# Nanobody substitutions at the surface of a Vibrio RNA 2',3'-cyclic phosphodiesterase

Target phosphodiesterase (possibly a single domain): MRLFFALTFDASAKAKIRQAQEILAQKRSSGRKTRASNFHITLAFIGEATHEEMNKLVRILQQVITRCEYVVVDHYGSFRQSSGQLAWLGISENPELGRLQNELRHKLTKNGFITESHKYLPHITIARHVDRHVRLDQLPIISLHLPINSIALMESKFVGGKLVYHVIDELLC

Starting nanobody: QVQLQESGGGLVQPGGSLRLSCAASGSLSDYIMYGWYRQPPGKQREWVATIRRDGSIRYADSVKGRFAISRDNAKNTVYLQMNDLKPEDTAVYYCNADNEYDNSWGQGTQVTVSS

Backbone model:
């Protein structure tokens, strides 16, 4: 099973994210849009896991104390890759989100899971394979208040050739 | 999406060794992790080993102490050193590149362990 931890959004928040995505999508060579059902903020990427490991991860999720009630999206950004840009919505500095991510990483490491060691940069991916000449810094200024729906353990799988995220377990906010 | 090409499979006797290579069409740093998977005849594909971008490694219990995964960032290549091969190691071996939004597979390379 391919697993990760994420913050999830309800339909109202996803509609706001889709509006911000559409501004980028109107540009030529704006890549492949993330489906609205897949909008999330990753907390920790686990990757391939056994059913026993999934059971441990569910128990870890249930022990998470820190809550992040909302985030503010305040800019566009991208990660540059060999195949173009991965475009995302950037999150304004959020101490609760930082504490949540640190708590989760600590619990994962204590239980023998290896997590990414790079600085955490919270973001919402909105498109992949954006042409490298597209200027994300020239998009309109945005400010979106997004309530968090849940902290979730997610399964990533392909169904009919489409990337689908399935909630294994979640803590509603 | 990265393109992956496996090589180094073949026929080998029990107790022998092989080294598999997985050449990536882009920087290995574009992905959080690379892995090796195998599909034995008539069975489902199973996980073998993973190496993360930070160099941390995991192995399936069935291969611990016999197999070693490694990476060469300058060559954009991931390796699987397979030692003390057994008939049950017979499978098609697949390289995988993984991050939260892209998952790429190679075409596979056949490993046959036969007396």

The target site combined strand residues, including Arg2, Phe45, Glu48, Leu86, His123 and Arg128, with loops around Gln81 and Ile114 to Ser117. The starting nanobody placed CDR1 on Phe45, CDR2 beside Ile114, and CDR3 between Arg2 and Arg128.

All structures were modelled, so every binding effect is a prediction and not a measurement. Numbering is sequential along each chain rather than by an antibody scheme. Substitutions were always in the nanobody, and each mutant was compared with the baseline, the best design at that point.

## CDR3 and the neighboring loops

The mutant with glutamine in place of Met33 and histidine in place of Tyr101 was, as modelled, a much stronger binder and became the baseline. Like tyrosine, His101 lay against target Leu86, but it also packed on Phe79 and hydrogen-bonded to His123. Gln33 gave up methionine's contact with target Phe45 and only grazed Ile46 to Glu48. The pose shifted, and neither substitution could be credited alone.

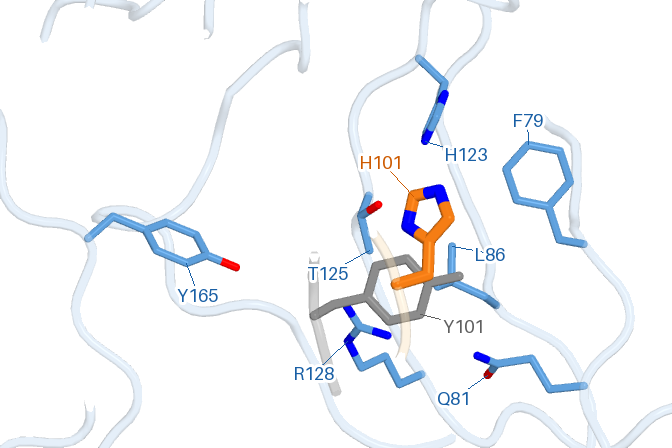
Histidine in place of Tyr101 near target Phe79, Leu86 and His123, with the old side chain gray, the new one orange and target residues blue. Dashes in these pictures mark polar contacts in a single prediction; the text follows the consensus of the predictions, so the two can differ.

Serine in place of Asn99 improved predicted affinity and was kept. Both residues bonded to target Arg2 through their backbone, so the local contact did not explain the gain. The smaller side chain may have let the loops settle, as nanobody Gln33 gained a hydrogen bond to the backbone of target Glu48.

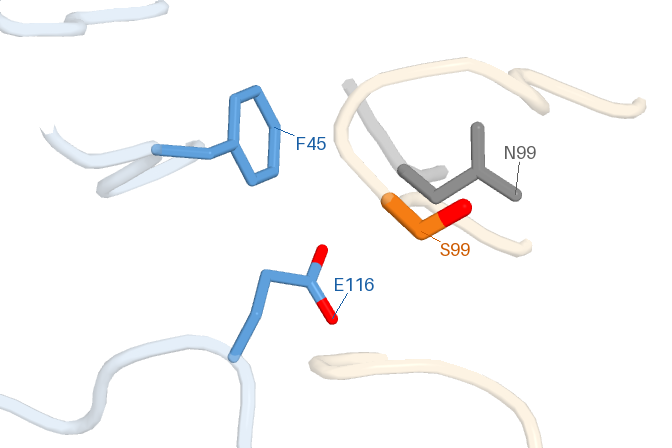
Serine in place of Asn99, with target Phe45 and Glu116.

Methionine in place of Tyr34, threonine in place of Asp54, glycine in place of Ser99 and glutamate in place of His101 were together predicted to be highly unfavorable for binding. In a shifted pose, Glu101 formed a salt bridge with target Arg128 but lacked histidine's contacts with Phe79, Leu86 and His123. Charge pairing may have been a poor substitute for ring packing. The baseline stood.

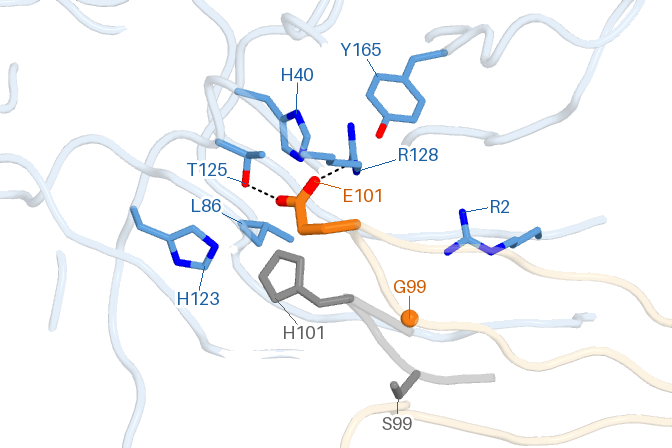
Glutamate in place of His101 and glycine in place of Ser99, with target Arg2, Leu86, His123 and Arg128.

Methionine in place of Asp54, glutamate in place of Asp98, aspartate in place of Ser99 and tryptophan in place of Asn103 likely disfavored complex formation strongly and were dropped. Asp98 had formed a salt bridge with target Arg2, but the mutant could not be placed reliably, leaving the cause unresolved.

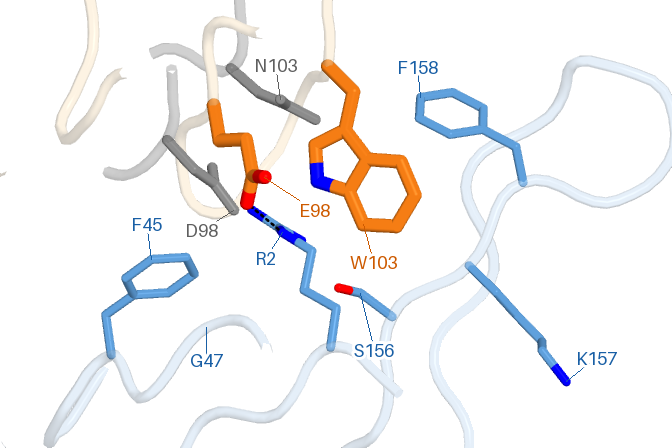
Glutamate in place of Asp98 and tryptophan in place of Asn103, with target Arg2, Phe45 and Phe158.

Against the baseline, a mutant with tyrosine in place of both Arg52 and Asp54, asparagine in place of Ser99 and leucine in place of Glu100 likely lost heavily on binding and was discarded. The pose shifted, and Leu100 packed on target Phe4 and Phe45 but could not replace glutamate's hydrogen bond to Thr42. Position 52 lost a salt bridge to target Glu53, and the favorable change at 99 was undone, so several causes were plausible.

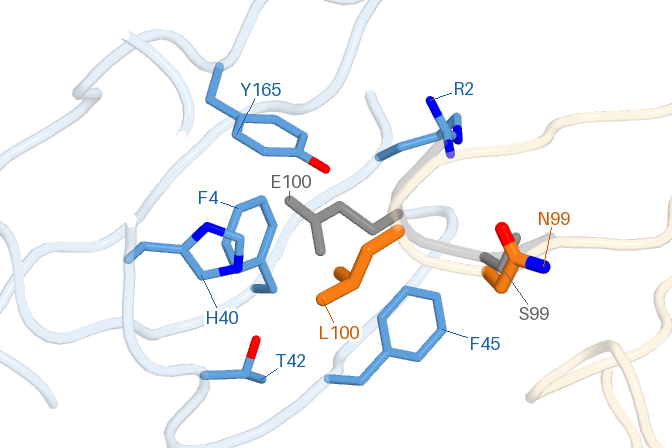
Leucine in place of Glu100 and asparagine in place of Ser99 near target Arg2, Thr42 and Phe45, with the old nanobody laid onto the new pose.

## The Glu48 strand and Ile114 loop of the target

The variant with tyrosine in place of Gln33, modelled on the target, was seemingly a far weaker binder and was not kept. Tyrosine preserved the packing on target Gly47 and Glu48 and the hydrogen bond to the latter's backbone. Framework Trp47 lost contact with target Thr50, perhaps displaced by the added bulk, but the contacts hardly explained so large an effect.

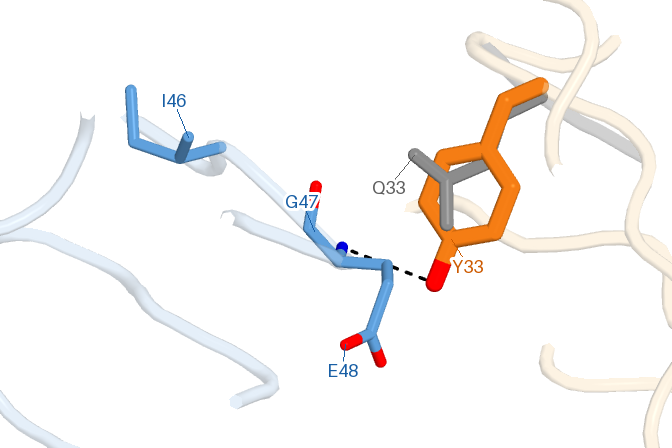
Tyrosine in place of Gln33, with target Ile46, Gly47 and Glu48.

Phenylalanine in place of Ile32 with tyrosine in place of Arg53 raised predicted affinity, giving a new baseline. Phe32 kept isoleucine's contacts with target Phe45, Ile114 and Thr115 and extended them to Glu116. Tyr53 exchanged a salt bridge with target Glu116 for packing along Ile114 to Ser117 and a hydrogen bond to the Thr115 backbone. Broad rings may have covered this partly nonpolar patch better, although their contributions were not separated.

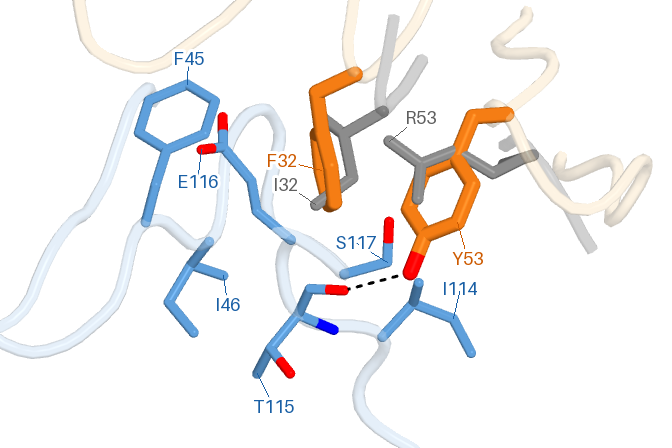
Phenylalanine in place of Ile32 and tyrosine in place of Arg53, with target Phe45 and Ile114 to Ser117.

Arginine in place of Tyr53, threonine in place of Asp54, aspartate in place of His101 and glutamate in place of Asn103 were computed to be very unfavorable for binding and were dropped. Arg53 and Glu103 formed salt bridges with target Glu116 and Arg2, respectively. However, Asp101 lost histidine's packing on target Leu86 and His123, and nanobody Glu100 lost its bond to target Thr42. Once more, an acid at 101 accompanied a large loss.

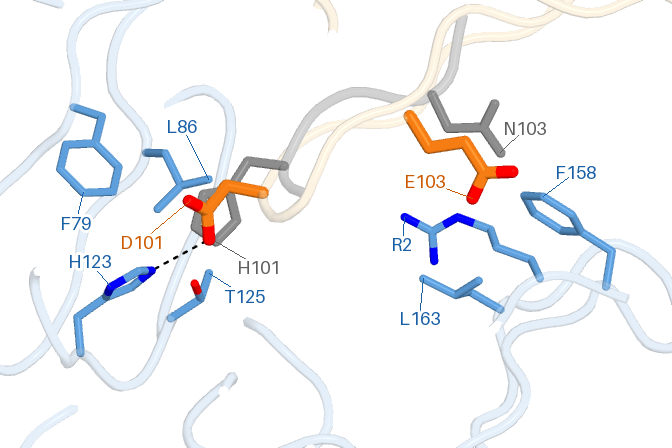
Aspartate in place of His101 and glutamate in place of Asn103, with target Arg2, Phe79, Leu86 and His123.

Asparagine in place of Tyr34, tyrosine in place of Arg52, threonine in place of Ser56 and serine in place of Asn103 likely favored complex formation, and all were carried forward. Tyr52 kept arginine's packing on target Ile114 without its bond to the Glu48 backbone, where nanobody Gln33 now bonded. Thr56 packed on the same isoleucine, which serine had only brushed, plausibly through its extra methyl group. Asn34 and Ser103 made no persistent target contact.

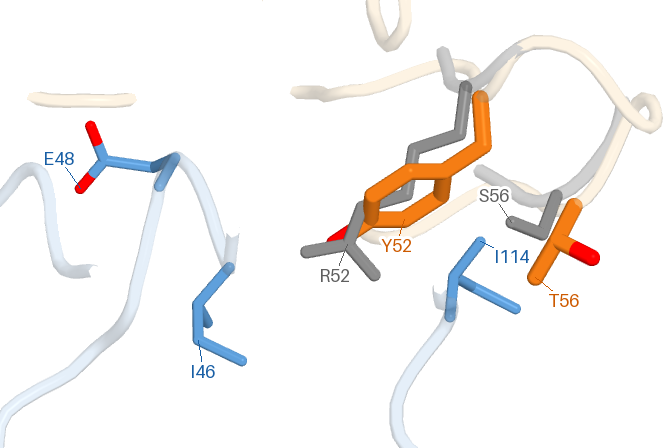
Tyrosine in place of Arg52 and threonine in place of Ser56, with target Ile46, Glu48 and Ile114.

Arginine in place of Tyr53 with threonine in place of Asp54 likely tied with the baseline on binding, so nothing was adopted. Arg53 recovered its salt bridge to target Glu116, perhaps offsetting the lost ring packing, while position 54 stayed peripheral. This tolerance suggested that the previous loss involving this pair arose from position 101 or 103.

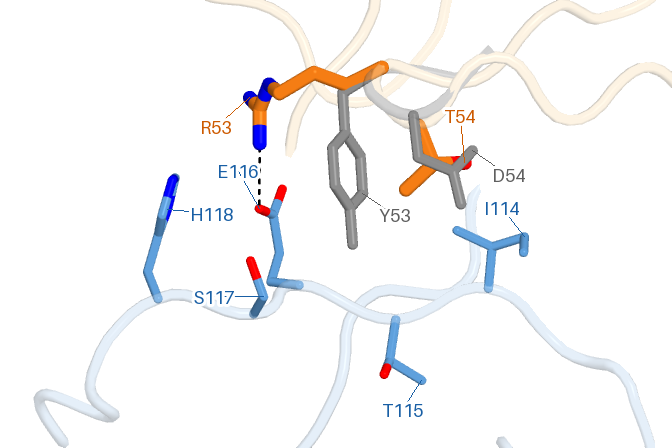
Arginine in place of Tyr53 and threonine in place of Asp54, with target Ile114 to His118.

The mutant with glutamate in place of Thr50 and phenylalanine in place of Tyr52 was seemingly a much weaker binder, yielded no dependable model of the complex and was set aside. Nanobody Thr50 had lain beside target Glu48, so charge repulsion was possible, though loss of the Tyr52 hydroxyl could not be excluded.

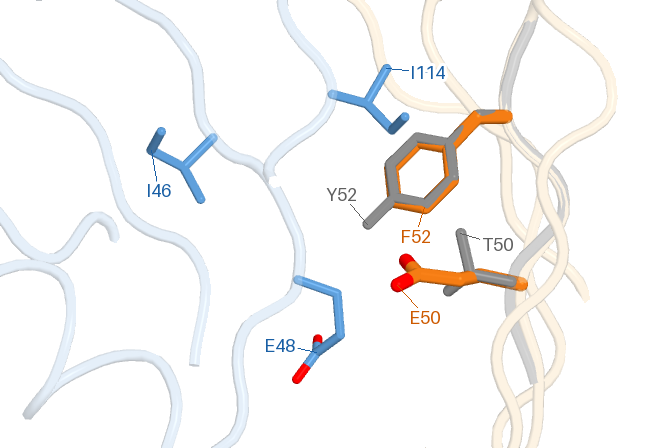
Glutamate in place of Thr50 and phenylalanine in place of Tyr52, laid onto the earlier design's pose near target Glu48 and Ile114.

Arginine in place of Tyr52 weakened predicted affinity, and tyrosine was retained. Arginine still touched target Ile114 and added hydrogen bonds to the Ile46 and Glu48 backbone, but nanobody Gln33 lost its own bond to Glu48. This single reversion supported tyrosine here, perhaps because it covered the isoleucine without competing with Gln33.

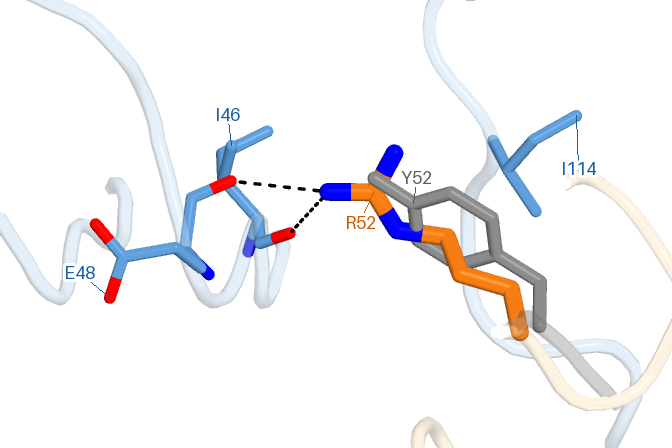
Arginine in place of Tyr52, with target Ile46, Glu48 and Ile114.

## The target's Ile114 loop and Arg2

Histidine in place of Tyr53 with alanine in place of Ser99 was predicted to be about neutral for binding, and the baseline remained. The smaller ring covered less of the target loop but still touched Ile114 and bonded to the Thr115 backbone. Ala99 kept the backbone bond to target Arg2, suggesting that serine's hydroxyl was dispensable.

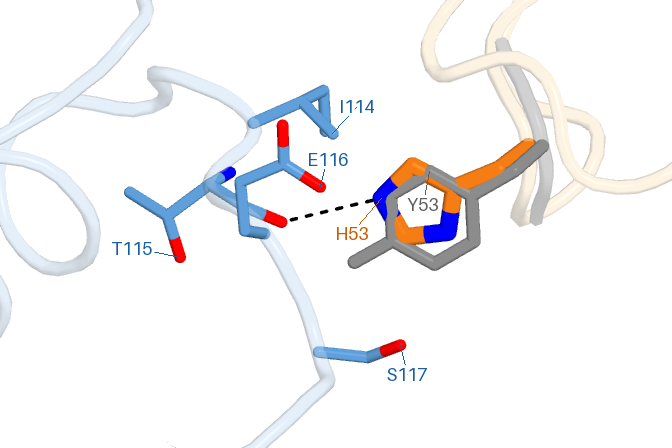
Histidine in place of Tyr53, with target Ile114 to Ser117.

Proline in place of Tyr52, phenylalanine in place of Tyr53, threonine in place of Asp98 and alanine in place of Ser99 likely disfavored complex formation severely and were not adopted. The nanobody took a different pose, with Pro52 away from the target and Phe53 against target Arg80 to Ser82. Positions 98 and 99 both lost target Arg2. Proline may have distorted CDR2, but no single cause could be assigned.

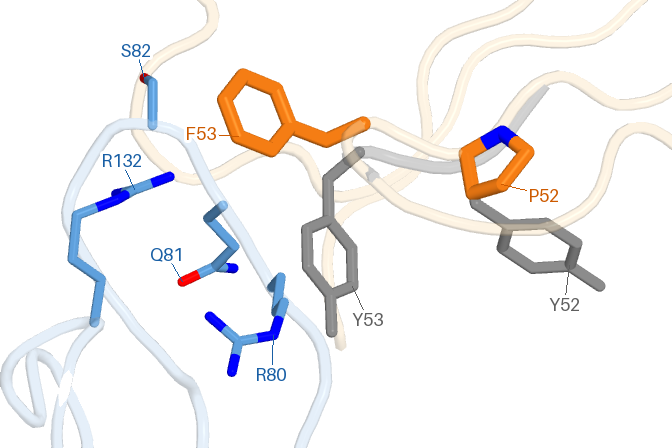
Phenylalanine in place of Tyr53 and proline in place of Tyr52 near target Arg80 to Ser82, with the old nanobody laid onto the new pose.

Against the baseline, lysine in place of Gln33 with arginine in place of Tyr53 likely lost on binding by a wide margin and was discarded. Lys33 bonded to the backbone of target Ile46 as well as Glu48, but framework Tyr37 lost its bond to Glu48 and Trp47 lost its packing. Arg53 again paired with target Glu116, and its earlier tolerance made lysine the likelier cause.

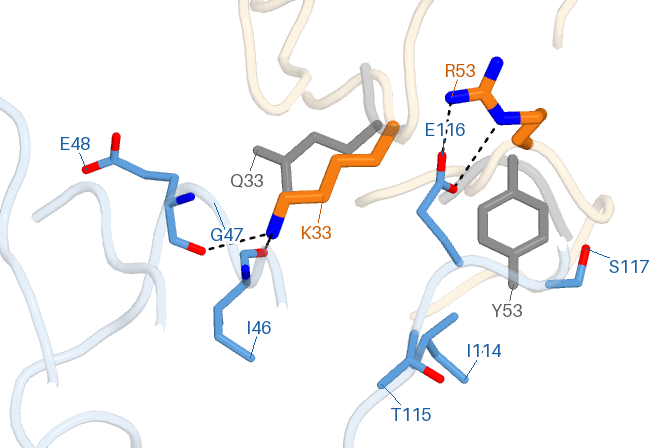
Lysine in place of Gln33 and arginine in place of Tyr53, with target Ile46 to Glu48 and Ile114 to Ser117.

The variant with serine in place of Asp54 and threonine in place of Asp98 was, as modelled, a far weaker binder and was not kept. Position 54 remained marginal, whereas Thr98 rested on target Phe45 and lacked aspartate's salt bridge to Arg2. Losing that charge pair was the more plausible explanation.

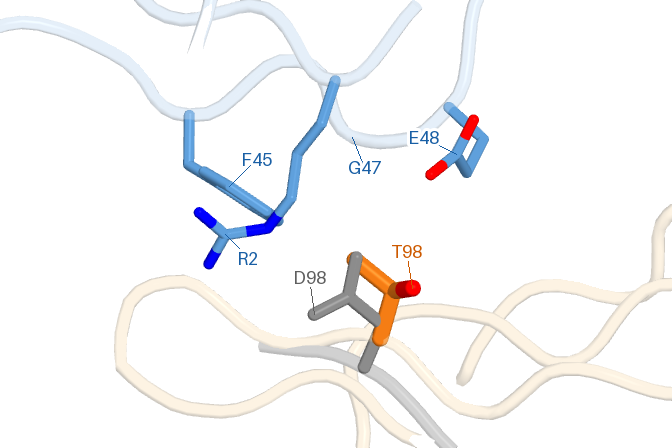
Threonine in place of Asp98, with target Arg2, Phe45, Gly47 and Glu48.

## The complete interface

The best design carried Phe32, Gln33, Asn34, Tyr52, Tyr53, Thr56, Ser99, His101 and Ser103. It had a confidently modelled interface and was predicted to bind far better than the start.

Final nanobody: QVQLQESGGGLVQPGGSLRLSCAASGSLSDYFQNGWYRQPPGKQREWVATIYYDGTIRYADSVKGRFAISRDNAKNTVYLQMNDLKPEDTAVYYCNADSEHDSSWGQGTQVTVSS

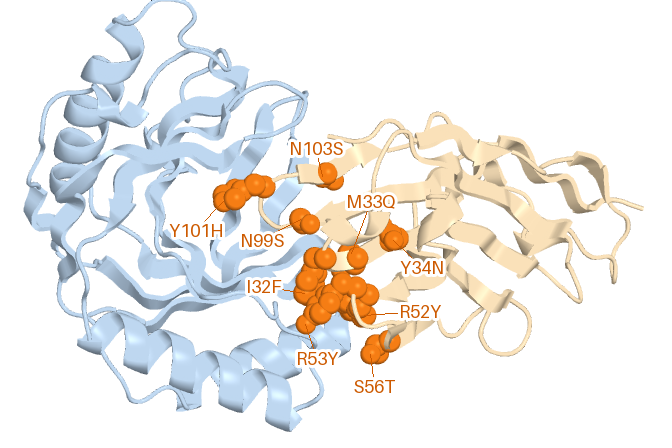
The final complex, with the target pale blue, the nanobody pale orange and side chains differing from the start as orange spheres.

The predictions favored covering target Phe45 and the Ile114 loop with nanobody Phe32, Tyr52 and Thr56, with the clearest evidence for Tyr52. Position 53 accepted tyrosine, histidine or arginine. Along target Glu48, they favored glutamine at 33, with framework Tyr37 and Trp47 in contact and nanobody Arg58 paired with target Glu53. In CDR3, they favored aspartate at 98 for target Arg2, a small residue at 99, glutamate at 100 for target Thr42, and histidine at 101 against target Phe79, Leu86 and His123.

They argued against tyrosine at 33 and, from combined mutants only, against lysine at 33, acids at 50 or 101, proline at 52 and removal of the charge at 98. Added salt bridges or hydrogen bonds did not ensure a predicted gain when neighboring contacts were lost.